# A nanobody against a bacterial CoA-binding domain-containing protein

Target, the CoA-binding domain-containing protein: MFNNPGPAAIKALLQRTRSIAVVGLSPHPKRPSHSVARHMQQFGYRVVPVRPMMEEVLGEKAYTSLTELPFPVDIVNVFRAAEHLPQLVEECIRIACPAIWIQQGIVNEEAAQRASQAGLIVVMDRCIYRDYLELMV

Starting nanobody: QVQLQESGGGLVQAGGSLRLSCAASGNISSIVRTGWYRQAPGKEREFVAGIYVGITNYADSVKGRFTISRDNAKNTVYLQMNSLKPEDTAVYYCAARLAYEIGAYWGQGTQVTVSS

Predicted starting complex, target first:
């Protein structure tokens, strides 16, 4: 059974994070993925868009997949439907990403368990922007 | 450039305990995550325990029996292994992830053998 880390652990994660890969980052300003990513960027995080068919989002070069990133990232923040999570978890394991953050409303317990058992810190069904406001401000 | 050295492995009877050590040297200020992995003969390497920014996590097969900890003064991460079972027999590897490099650094491994 998967359980999220407690508030102190989530705060520690956000304090140590420098870079966030945002999977499913929409170029459309009113989409939740865009709004959340923009706010995290304003808080000082390096936002790395991951989505196909785009060159740039929020002033940052976009990459087609996690396995194409030429540098490590500290959190993979996911805005994709739950059926994509098993593949994304395997990609996170391959690149040795320390944490995956699955956004509010997206739940796949089996994928979360797989990631946790492979050693990733897993946050699921929470908004990274809202948690930042609650824990860091 | 980080070097990791495991120690503390050996032969122990089922129900016994061992403490593994992972000593880090080199550019250790860049280490952001340290973890223990194990590989039994003919099996894939599997995650055992990790520590990242003070957050610890464990594979289900070892929860309640193994404890990971860090001594910052000695730049050493420990794995306390209690209530050992024959299925814990494996080579145990320490691995470290650095802030600015893709991938992980690995130690050479230490053998743990649990006899029934």
């Amino acid at each position: 059974m998967f359980n999220n880390p407690g508030p102190a652990a989530i705060k520690a994660l956000l304090q140590r994070t420098r870079s966030i890969a945002v999977v499913g980052l929409s170029p459309h300003p009113k989409r939740p993925s865009h709004s959340v990513a923009r706010h995290m960027q304003q808080f000082g995080y390096r936002v790395v868009p991951v989505r196909p068919m785009m060159e740039e989002v929020l002033g940052e070069k976009a990459y087609t997949s996690l396995t194409e990133l030429p540098f490590p990232v500290d959190i993979v923040n996911v805005f994709r439907a739950a059926e994509h999570l098993p593949q994304l978890v395997e990609e996170c394991i391959r690149i040795a990403c320390p944490a995956i953050w699955i956004q509010q409303g997206i739940v796949n317990e089996e994928a979360a368990q797989r990631a946790s058992q492979a050693g990733l810190i897993v946050v699921m069904d929470r908004c990274i922007y809202r948690d930042y406001l609650e824990l860091m401000v | 450039q980080v070097q990791l050295q495991e120690s503390g492995g050996g032969l122990v009877q089922a129900g016994g305990s061992l403490r593994l050590s992972c000593a880090a040297s080199g550019n250790i200020s860049s280490i952001v995550r340290t973890g223990w992995y194990r590989q039994a003969p003919g099996k894939e390497r599997e995650f055992v325990a990790g520590i990242y920014v003070g957050i610890t996590n464990y594979a289900d097969s070892v929860k309640g029996r193994f404890t990971i900890s860090r001594d910052n003064a000695k730049n050493t991460v420990y794995l306390q292994m209690n209530s050992l079972k024959p299925e814990d027999t494996a080579v145990y590897y320490c691995a470290a992830r650095l802030a600015y490099e893709i991938g992980a650094y690995w130690g050479q491994g230490t053998q743990v053998t649990v006899s029934s």

The site combined the target's helical Ala9, Ala12, Leu13 and Arg16, loops around Pro72 and Pro98, and a stretch from Gln113 to Ile121. Numbering is sequential along each chain and follows no antibody scheme. All structures and binding effects here were computed, and experiments might show otherwise.

Each candidate was made from the best design so far, called the reference, and compared with it. Mutated residues always belong to the binder, and the residues they touch to the target.

## The three CDR loops

The first candidate combined R33V in CDR1 with V53L in CDR2. Arg33 had rested on target Gly119 and hydrogen-bonded to its backbone, while Val53 lay against Ala12 and Arg16. With these mutations, the target was predicted to be held more weakly. Val33 touched Pro98 instead, and Leu53 met Leu13 and Arg16. Valine's side chain cannot form a hydrogen bond, which may have contributed. The starting design remained the reference.

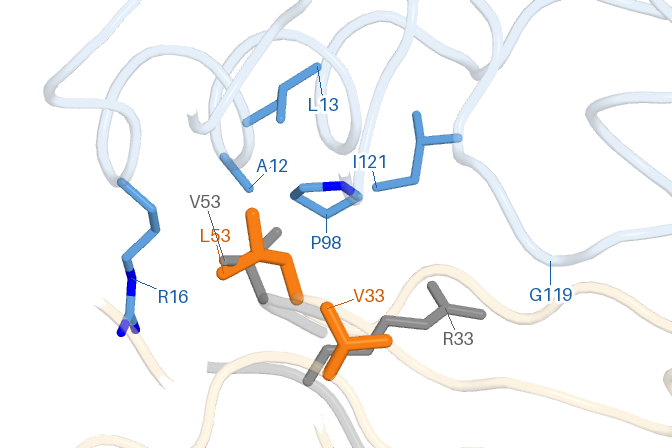
V53L and R33V near target Leu13, Arg16, Pro98 and Gly119, with old side chains gray, new ones orange and target residues blue. The close-ups each come from a single predicted structure, whose polar contacts are dashed; only those that persist from model to model count as bonds in the text.

Next came Y52D and R97S. Tyr52 had covered target Leu13, Pro98 and Ile121. Arg97, in CDR3, had formed a salt bridge with Asp74, hydrogen-bonded to the backbones of Val73 and Ala96, and touched Pro98. The pair was expected to lower affinity sharply, and no reliable pose emerged. Placing a charge on a hydrophobic patch and removing a salt bridge were both plausible causes.

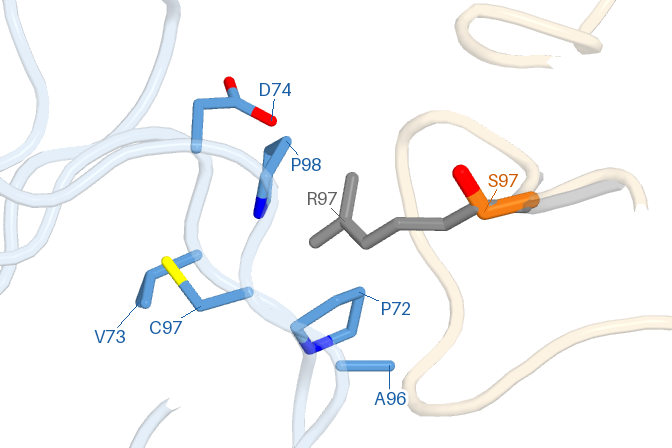
R97S laid onto the reference pose, near target Val73, Asp74 and Ala96.

R33Y, Y52F and I102L altered the Gly119 contact, the ring over Pro98, and Ile102, which had lain along target Pro70, Phe71 and Pro72. The predicted effect on binding was strongly unfavorable. The nanobody could not be placed with confidence, so no new contacts were available to explain the loss.

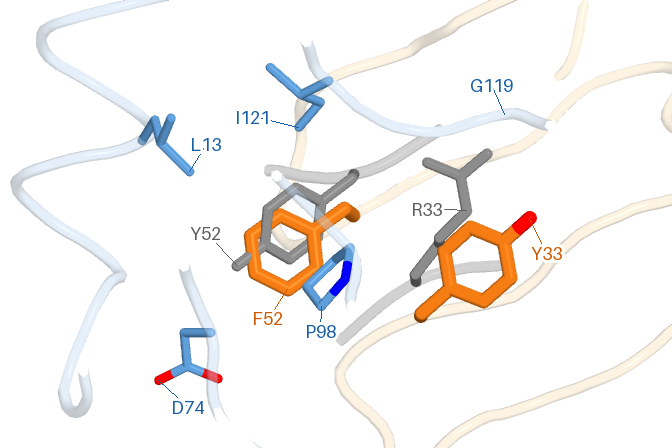
Y52F and R33Y among target Leu13, Pro98, Gly119 and Ile121.

R33Y was then paired with Y100R, replacing the arginine at target Gly119 and a tyrosine that only grazed Arg18 and Pro72. This made modelled binding much weaker, and the pose was uncertain. A rigid ring may have fitted poorly at position 33, and Arg100 may have been repelled by target Arg18.

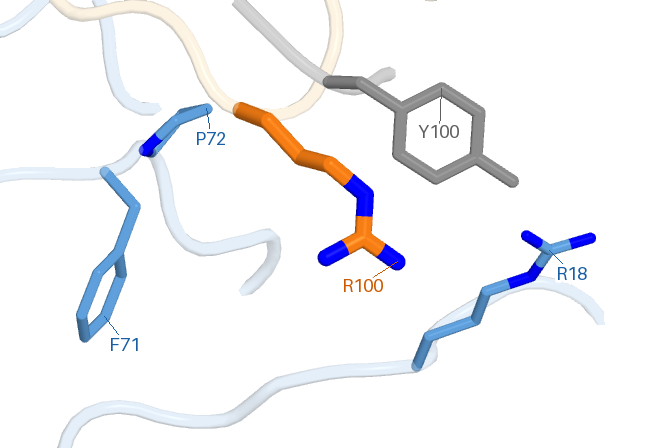
Y100R beside target Arg18, Phe71 and Pro72.

V53D and R97L replaced the valine against target Ala12 and Arg16 and the arginine paired with Asp74. Afterward, the binder was predicted to bind far more loosely, with no dependable pose. Leucine could not supply arginine's polar bonds, and aspartate may have been costly to strip of water.

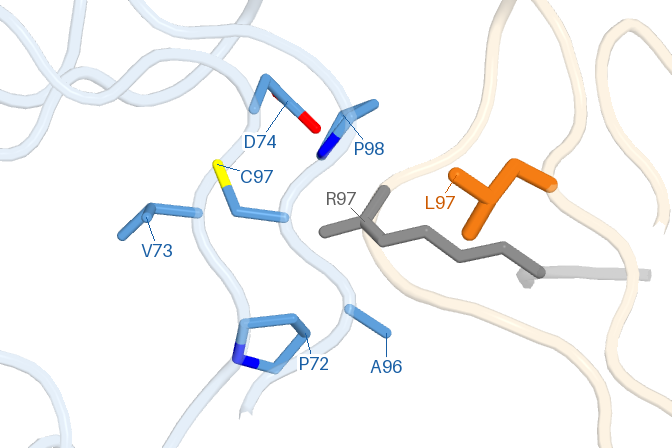
R97L near target Val73, Asp74, Ala96 and Pro98.

N57S and Y58A changed neighbors in CDR2. Asn57 had hydrogen-bonded to the backbones of target Gly119 and Leu120, whereas Tyr58 only brushed Gln117. Were the pair adopted, the predicted hold on the target would be much weaker. No convincing complex was found; serine was perhaps too short to reach the backbone.

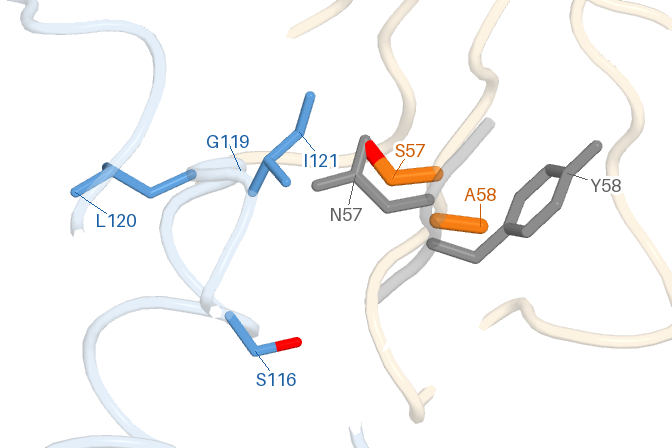
N57S and Y58A beside target Ser116, Gly119 and Leu120.

R33Y and Y52F returned without I102L, again changing the contacts with target Gly119 and the patch around Pro98. They were expected to reduce affinity greatly, and the pose was unresolved. I102L was therefore not needed for such a loss. Every candidate containing R33Y had fared badly, although that mutation was never tested alone.

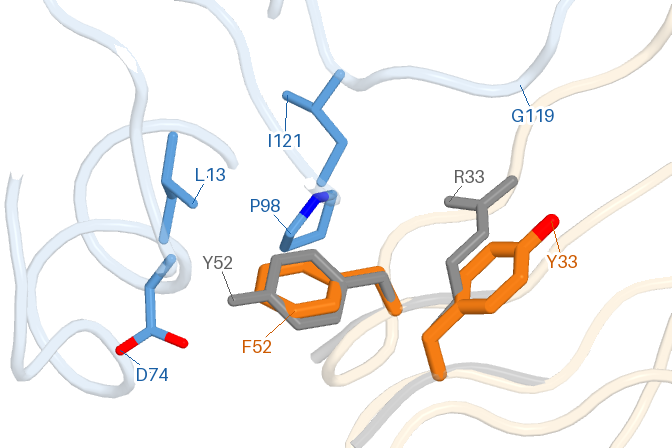
Y52F and R33Y near target Leu13, Asp74, Pro98 and Gly119.

Y58N and I102E replaced the tyrosine skimming target Gln117 and the isoleucine along Pro70 to Pro72. Their computed effect on binding was highly unfavorable, leaving no trustworthy pose. Charged glutamate was probably a poor partner for proline and phenylalanine rings.

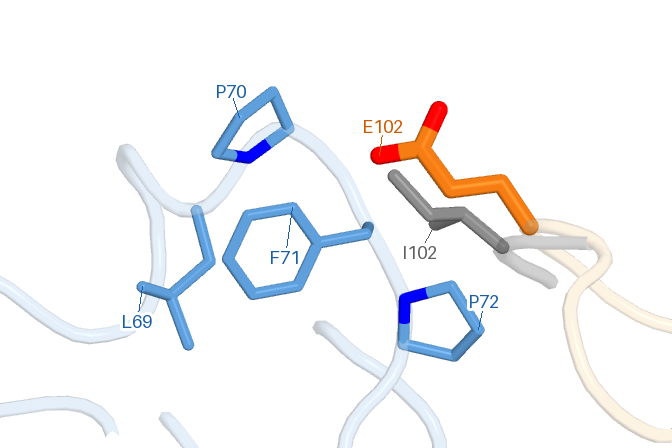
I102E laid onto the reference pose, beside target Pro70, Phe71 and Pro72.

R33K, Y58K and Y100G changed the arginine bonded to target Gly119 and both peripheral tyrosines, near Gln117 and near Arg18 and Pro72. They made predicted binding weaker. Lys33 kept the backbone hydrogen bond, Lys58 had no lasting contact, and Gly100 scarcely reached Pro72. These small differences did not clearly explain the result, and the starting design was still the reference.

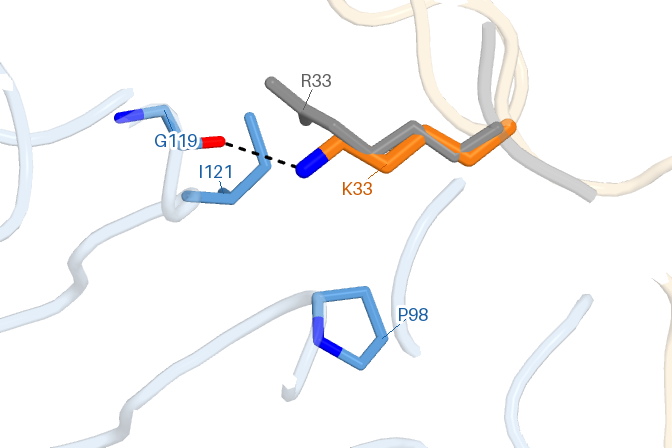
R33K with target Pro98, Gly119 and Ile121.

## The Arg16 helix and the edges of CDR3

V53A shortened the side chain against target Ala12 and Arg16, while A99D replaced an alanine that just reached Pro72. After these mutations, the binder was predicted to bind tighter, and this candidate became the reference. Ala53 kept only the Arg16 contact, and binder Tyr52 now touched Arg16 too. Asp99 formed a salt bridge with target Arg18, though it also approached the like-charged Asp74. The bridge may have helped, but neither mutation was isolated.

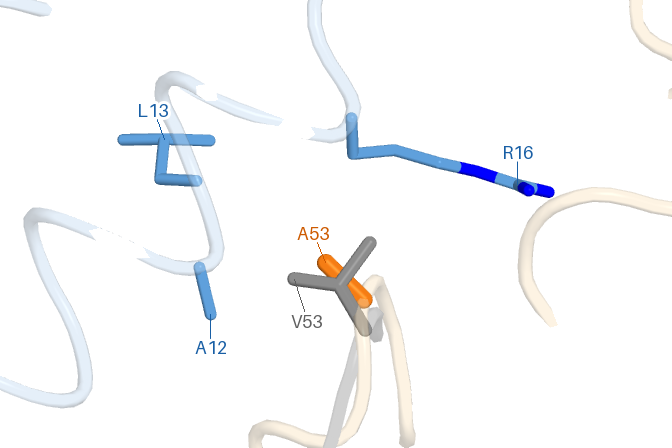
V53A against target Ala12, Leu13 and Arg16.

Y52F and A104L followed. Tyr52 had touched target Leu13, Arg16, Pro98 and Ile121, while Ala104 had no steady partner. With both mutations, the target was predicted to be held more tightly, and both were carried forward.

Phe52 kept the same partners, suggesting that the hydroxyl was dispensable and casting more suspicion on R33Y in the earlier losses. Leu104 reached target Ala96, and binder Gly103 gained a backbone-to-backbone hydrogen bond with Ile95. Binder Asp99 lost both its salt bridge and its closeness to Asp74. A better seating of CDR3 was a plausible reason for the gain.

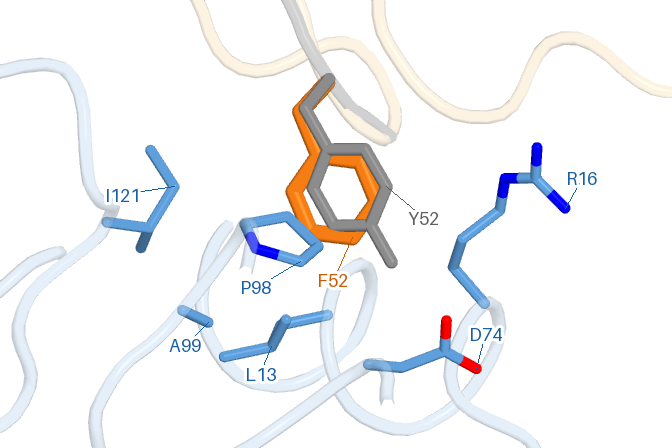
Y52F among target Leu13, Arg16, Pro98 and Ile121.

## The Gly119 backbone and the Pro98 patch

R33E and N57T replaced two residues that hydrogen-bonded to the backbone of target Gly119. They were expected to lower affinity and were not kept. The nanobody adopted a different pose, with Glu33 forming a salt bridge to target Arg51 and touching Met53, and Thr57 against Met54. Glutamate cannot donate a hydrogen bond to a backbone carbonyl, which may have disfavored the original site.

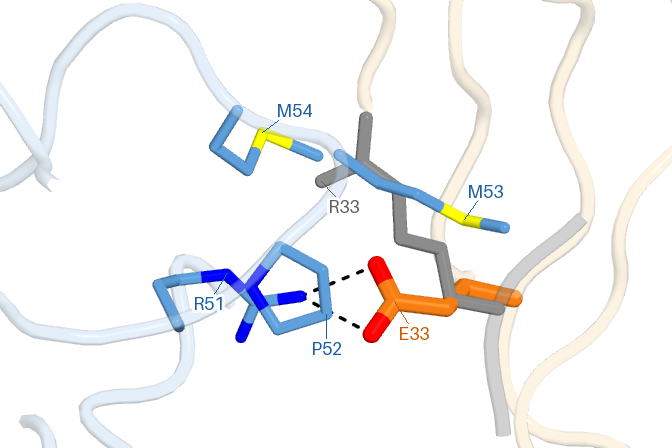
R33E near target Arg51, Met53 and Met54, with the old binder laid onto the new pose.

R33K came with two reversions, F52Y and A53V. Arg33 had bonded to target Gly119, Phe52 had covered the Pro98 patch, and Ala53 had touched Arg16. The predicted effect on binding was favorable, making this the new reference.

Lys33 kept the Gly119 bond and leaned on Pro98. Tyr52 touched Arg16, Pro98 and Ile121 but not Leu13, and Val53 regained Ala12. Binder Tyr58 also gained a backbone hydrogen bond to Gln117. Lysine may have combined bonding and packing well, but it had also appeared in a losing candidate, so the accompanying residues mattered.

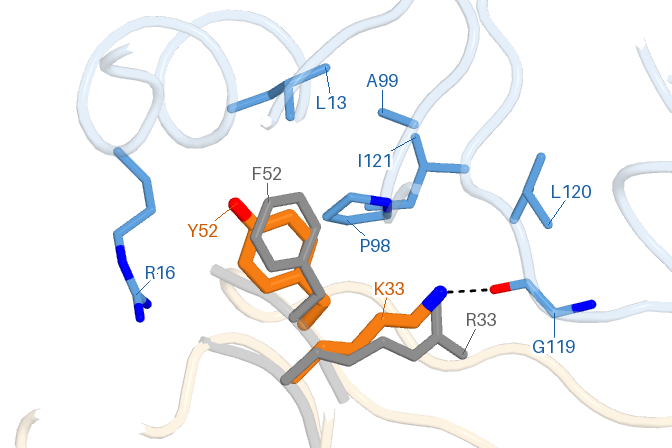
F52Y and R33K near target Arg16, Pro98, Gly119 and Ile121.

Y52R and Y100D removed the ring on target Arg16, Pro98 and Ile121 and the ring grazing Pro72. They made computed binding far weaker, with no credible pose. Arg52 would have brought a positive charge onto a largely nonpolar patch beside target Arg16, a probable mismatch.

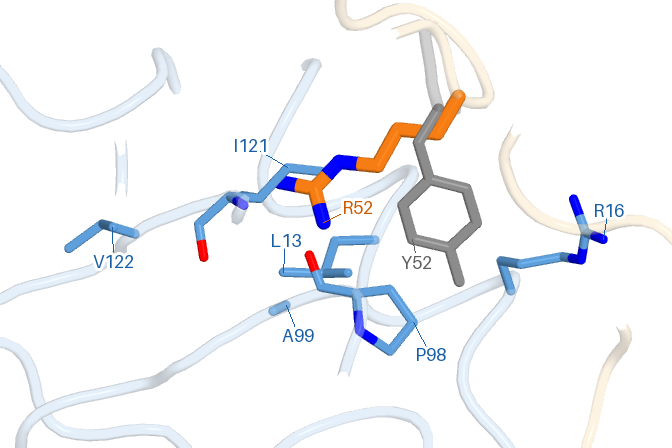
Y52R laid onto the reference pose, near target Arg16, Pro98 and Ile121.

## CDR3 at Asp74 and the Pro72 loop

V53D and I102L changed the valine on target Ala12 and Arg16 and the isoleucine that now touched Ile95 as well as Pro70 to Pro72. The resulting binder was expected to bind much more loosely, and its placement was uncertain. Position 53 may have needed nonpolar packing despite the nearby arginine, though leucine's different branching could also have mattered.

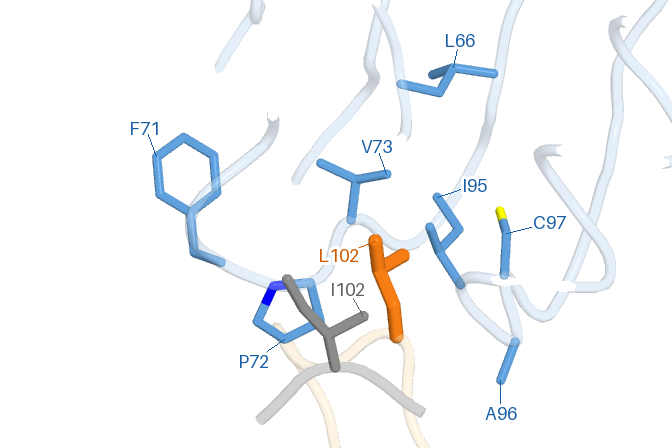
I102L laid onto the reference pose, beside target Phe71, Pro72 and Ile95.

V53D was also combined with R97N. Val53 had made the same helix contacts, while Arg97 had paired with target Asp74 and lain against Ala96 and Pro98. Were these adopted, the modelled hold on the target would be far weaker. No clear pose emerged. Short, neutral asparagine could not preserve the salt bridge, a likely part of the loss.

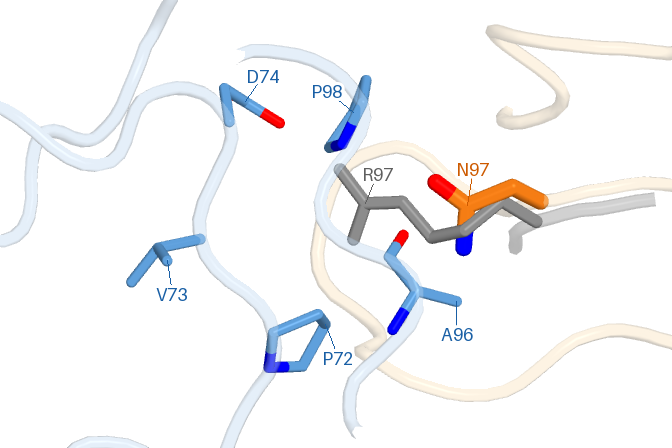
R97N laid onto the reference pose, near target Asp74, Ala96 and Pro98.

I102L and L104F altered the isoleucine between the target's Pro72 loop and Ile95, and the leucine on Ala96. They were expected to lower affinity steeply. Leu102 kept the loop but lost Ile95, while Phe104 still touched Ala96. The bond from binder Gly103 to Ile95 vanished, as did the contacts of Arg97 with Ala96 and Tyr52 with Ile121. Both replacements were hydrophobic, so shape appeared to matter here.

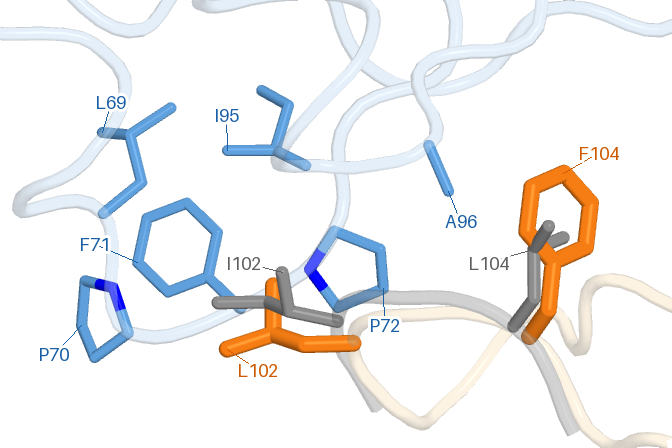
I102L and L104F with target Pro70, Phe71, Pro72, Ile95 and Ala96.

N57H and R97S replaced the asparagine bonded to the backbone of target Leu120 and the arginine paired with Asp74. The predicted effect on binding was severely unfavorable, and the complex could not be modelled reliably. Losing either polar anchor could have been responsible.

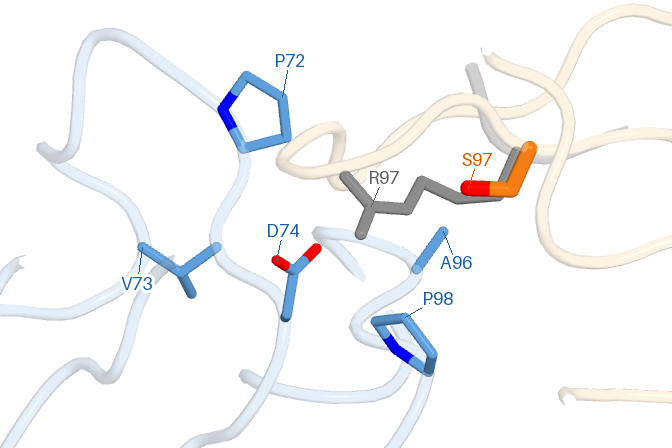
R97S laid onto the reference pose, beside target Asp74, Ala96 and Pro98.

## The whole interface

The best design was the reference established by R33K, F52Y and A53V. It differed from the start by R33K, A99D and A104L, had a confidently modelled interface, and was predicted to bind far better.

Final nanobody: QVQLQESGGGLVQAGGSLRLSCAASGNISSIVKTGWYRQAPGKEREFVAGIYVGITNYADSVKGRFTISRDNAKNTVYLQMNSLKPEDTAVYYCAARLDYEIGLYWGQGTQVTVSS

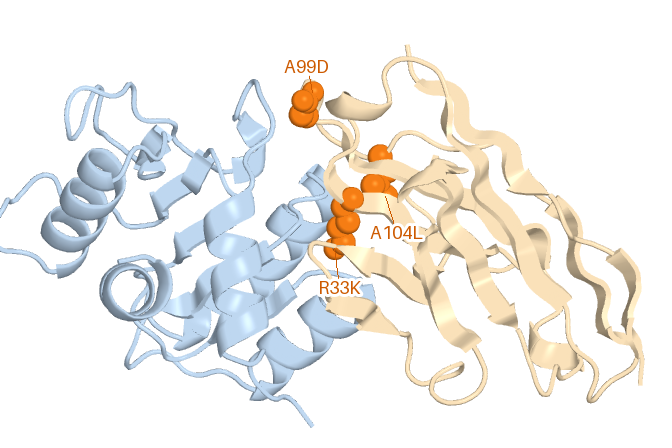
The final complex, with the target pale blue, the binder pale orange and side chains that differ from the start as orange spheres.

The predictions favored an aromatic ring, tyrosine or phenylalanine, at binder position 52 and a small nonpolar residue at 53. They favored lysine or arginine at 33 and asparagine at 57 for the target backbone at Gly119 and Leu120. Three binder residues that were never varied supported these contacts: Phe47 on Ala118 and Gly119, Ile55 on Ala9 and Ile121, and Asp60 at Gln117.

In CDR3, the favored arrangement placed Arg97 at target Asp74, Ile102 along the Pro72 loop, the Gly103 backbone against Ile95, and Leu104 on Ala96. The value of Asp99 remained unclear. Because mutations always came in groups, individual preferences were inferences, but the predictions argued against replacing Arg97 or Asn57, putting tyrosine at 33 or leucine at 102, and introducing charge at 52, 53 or 102.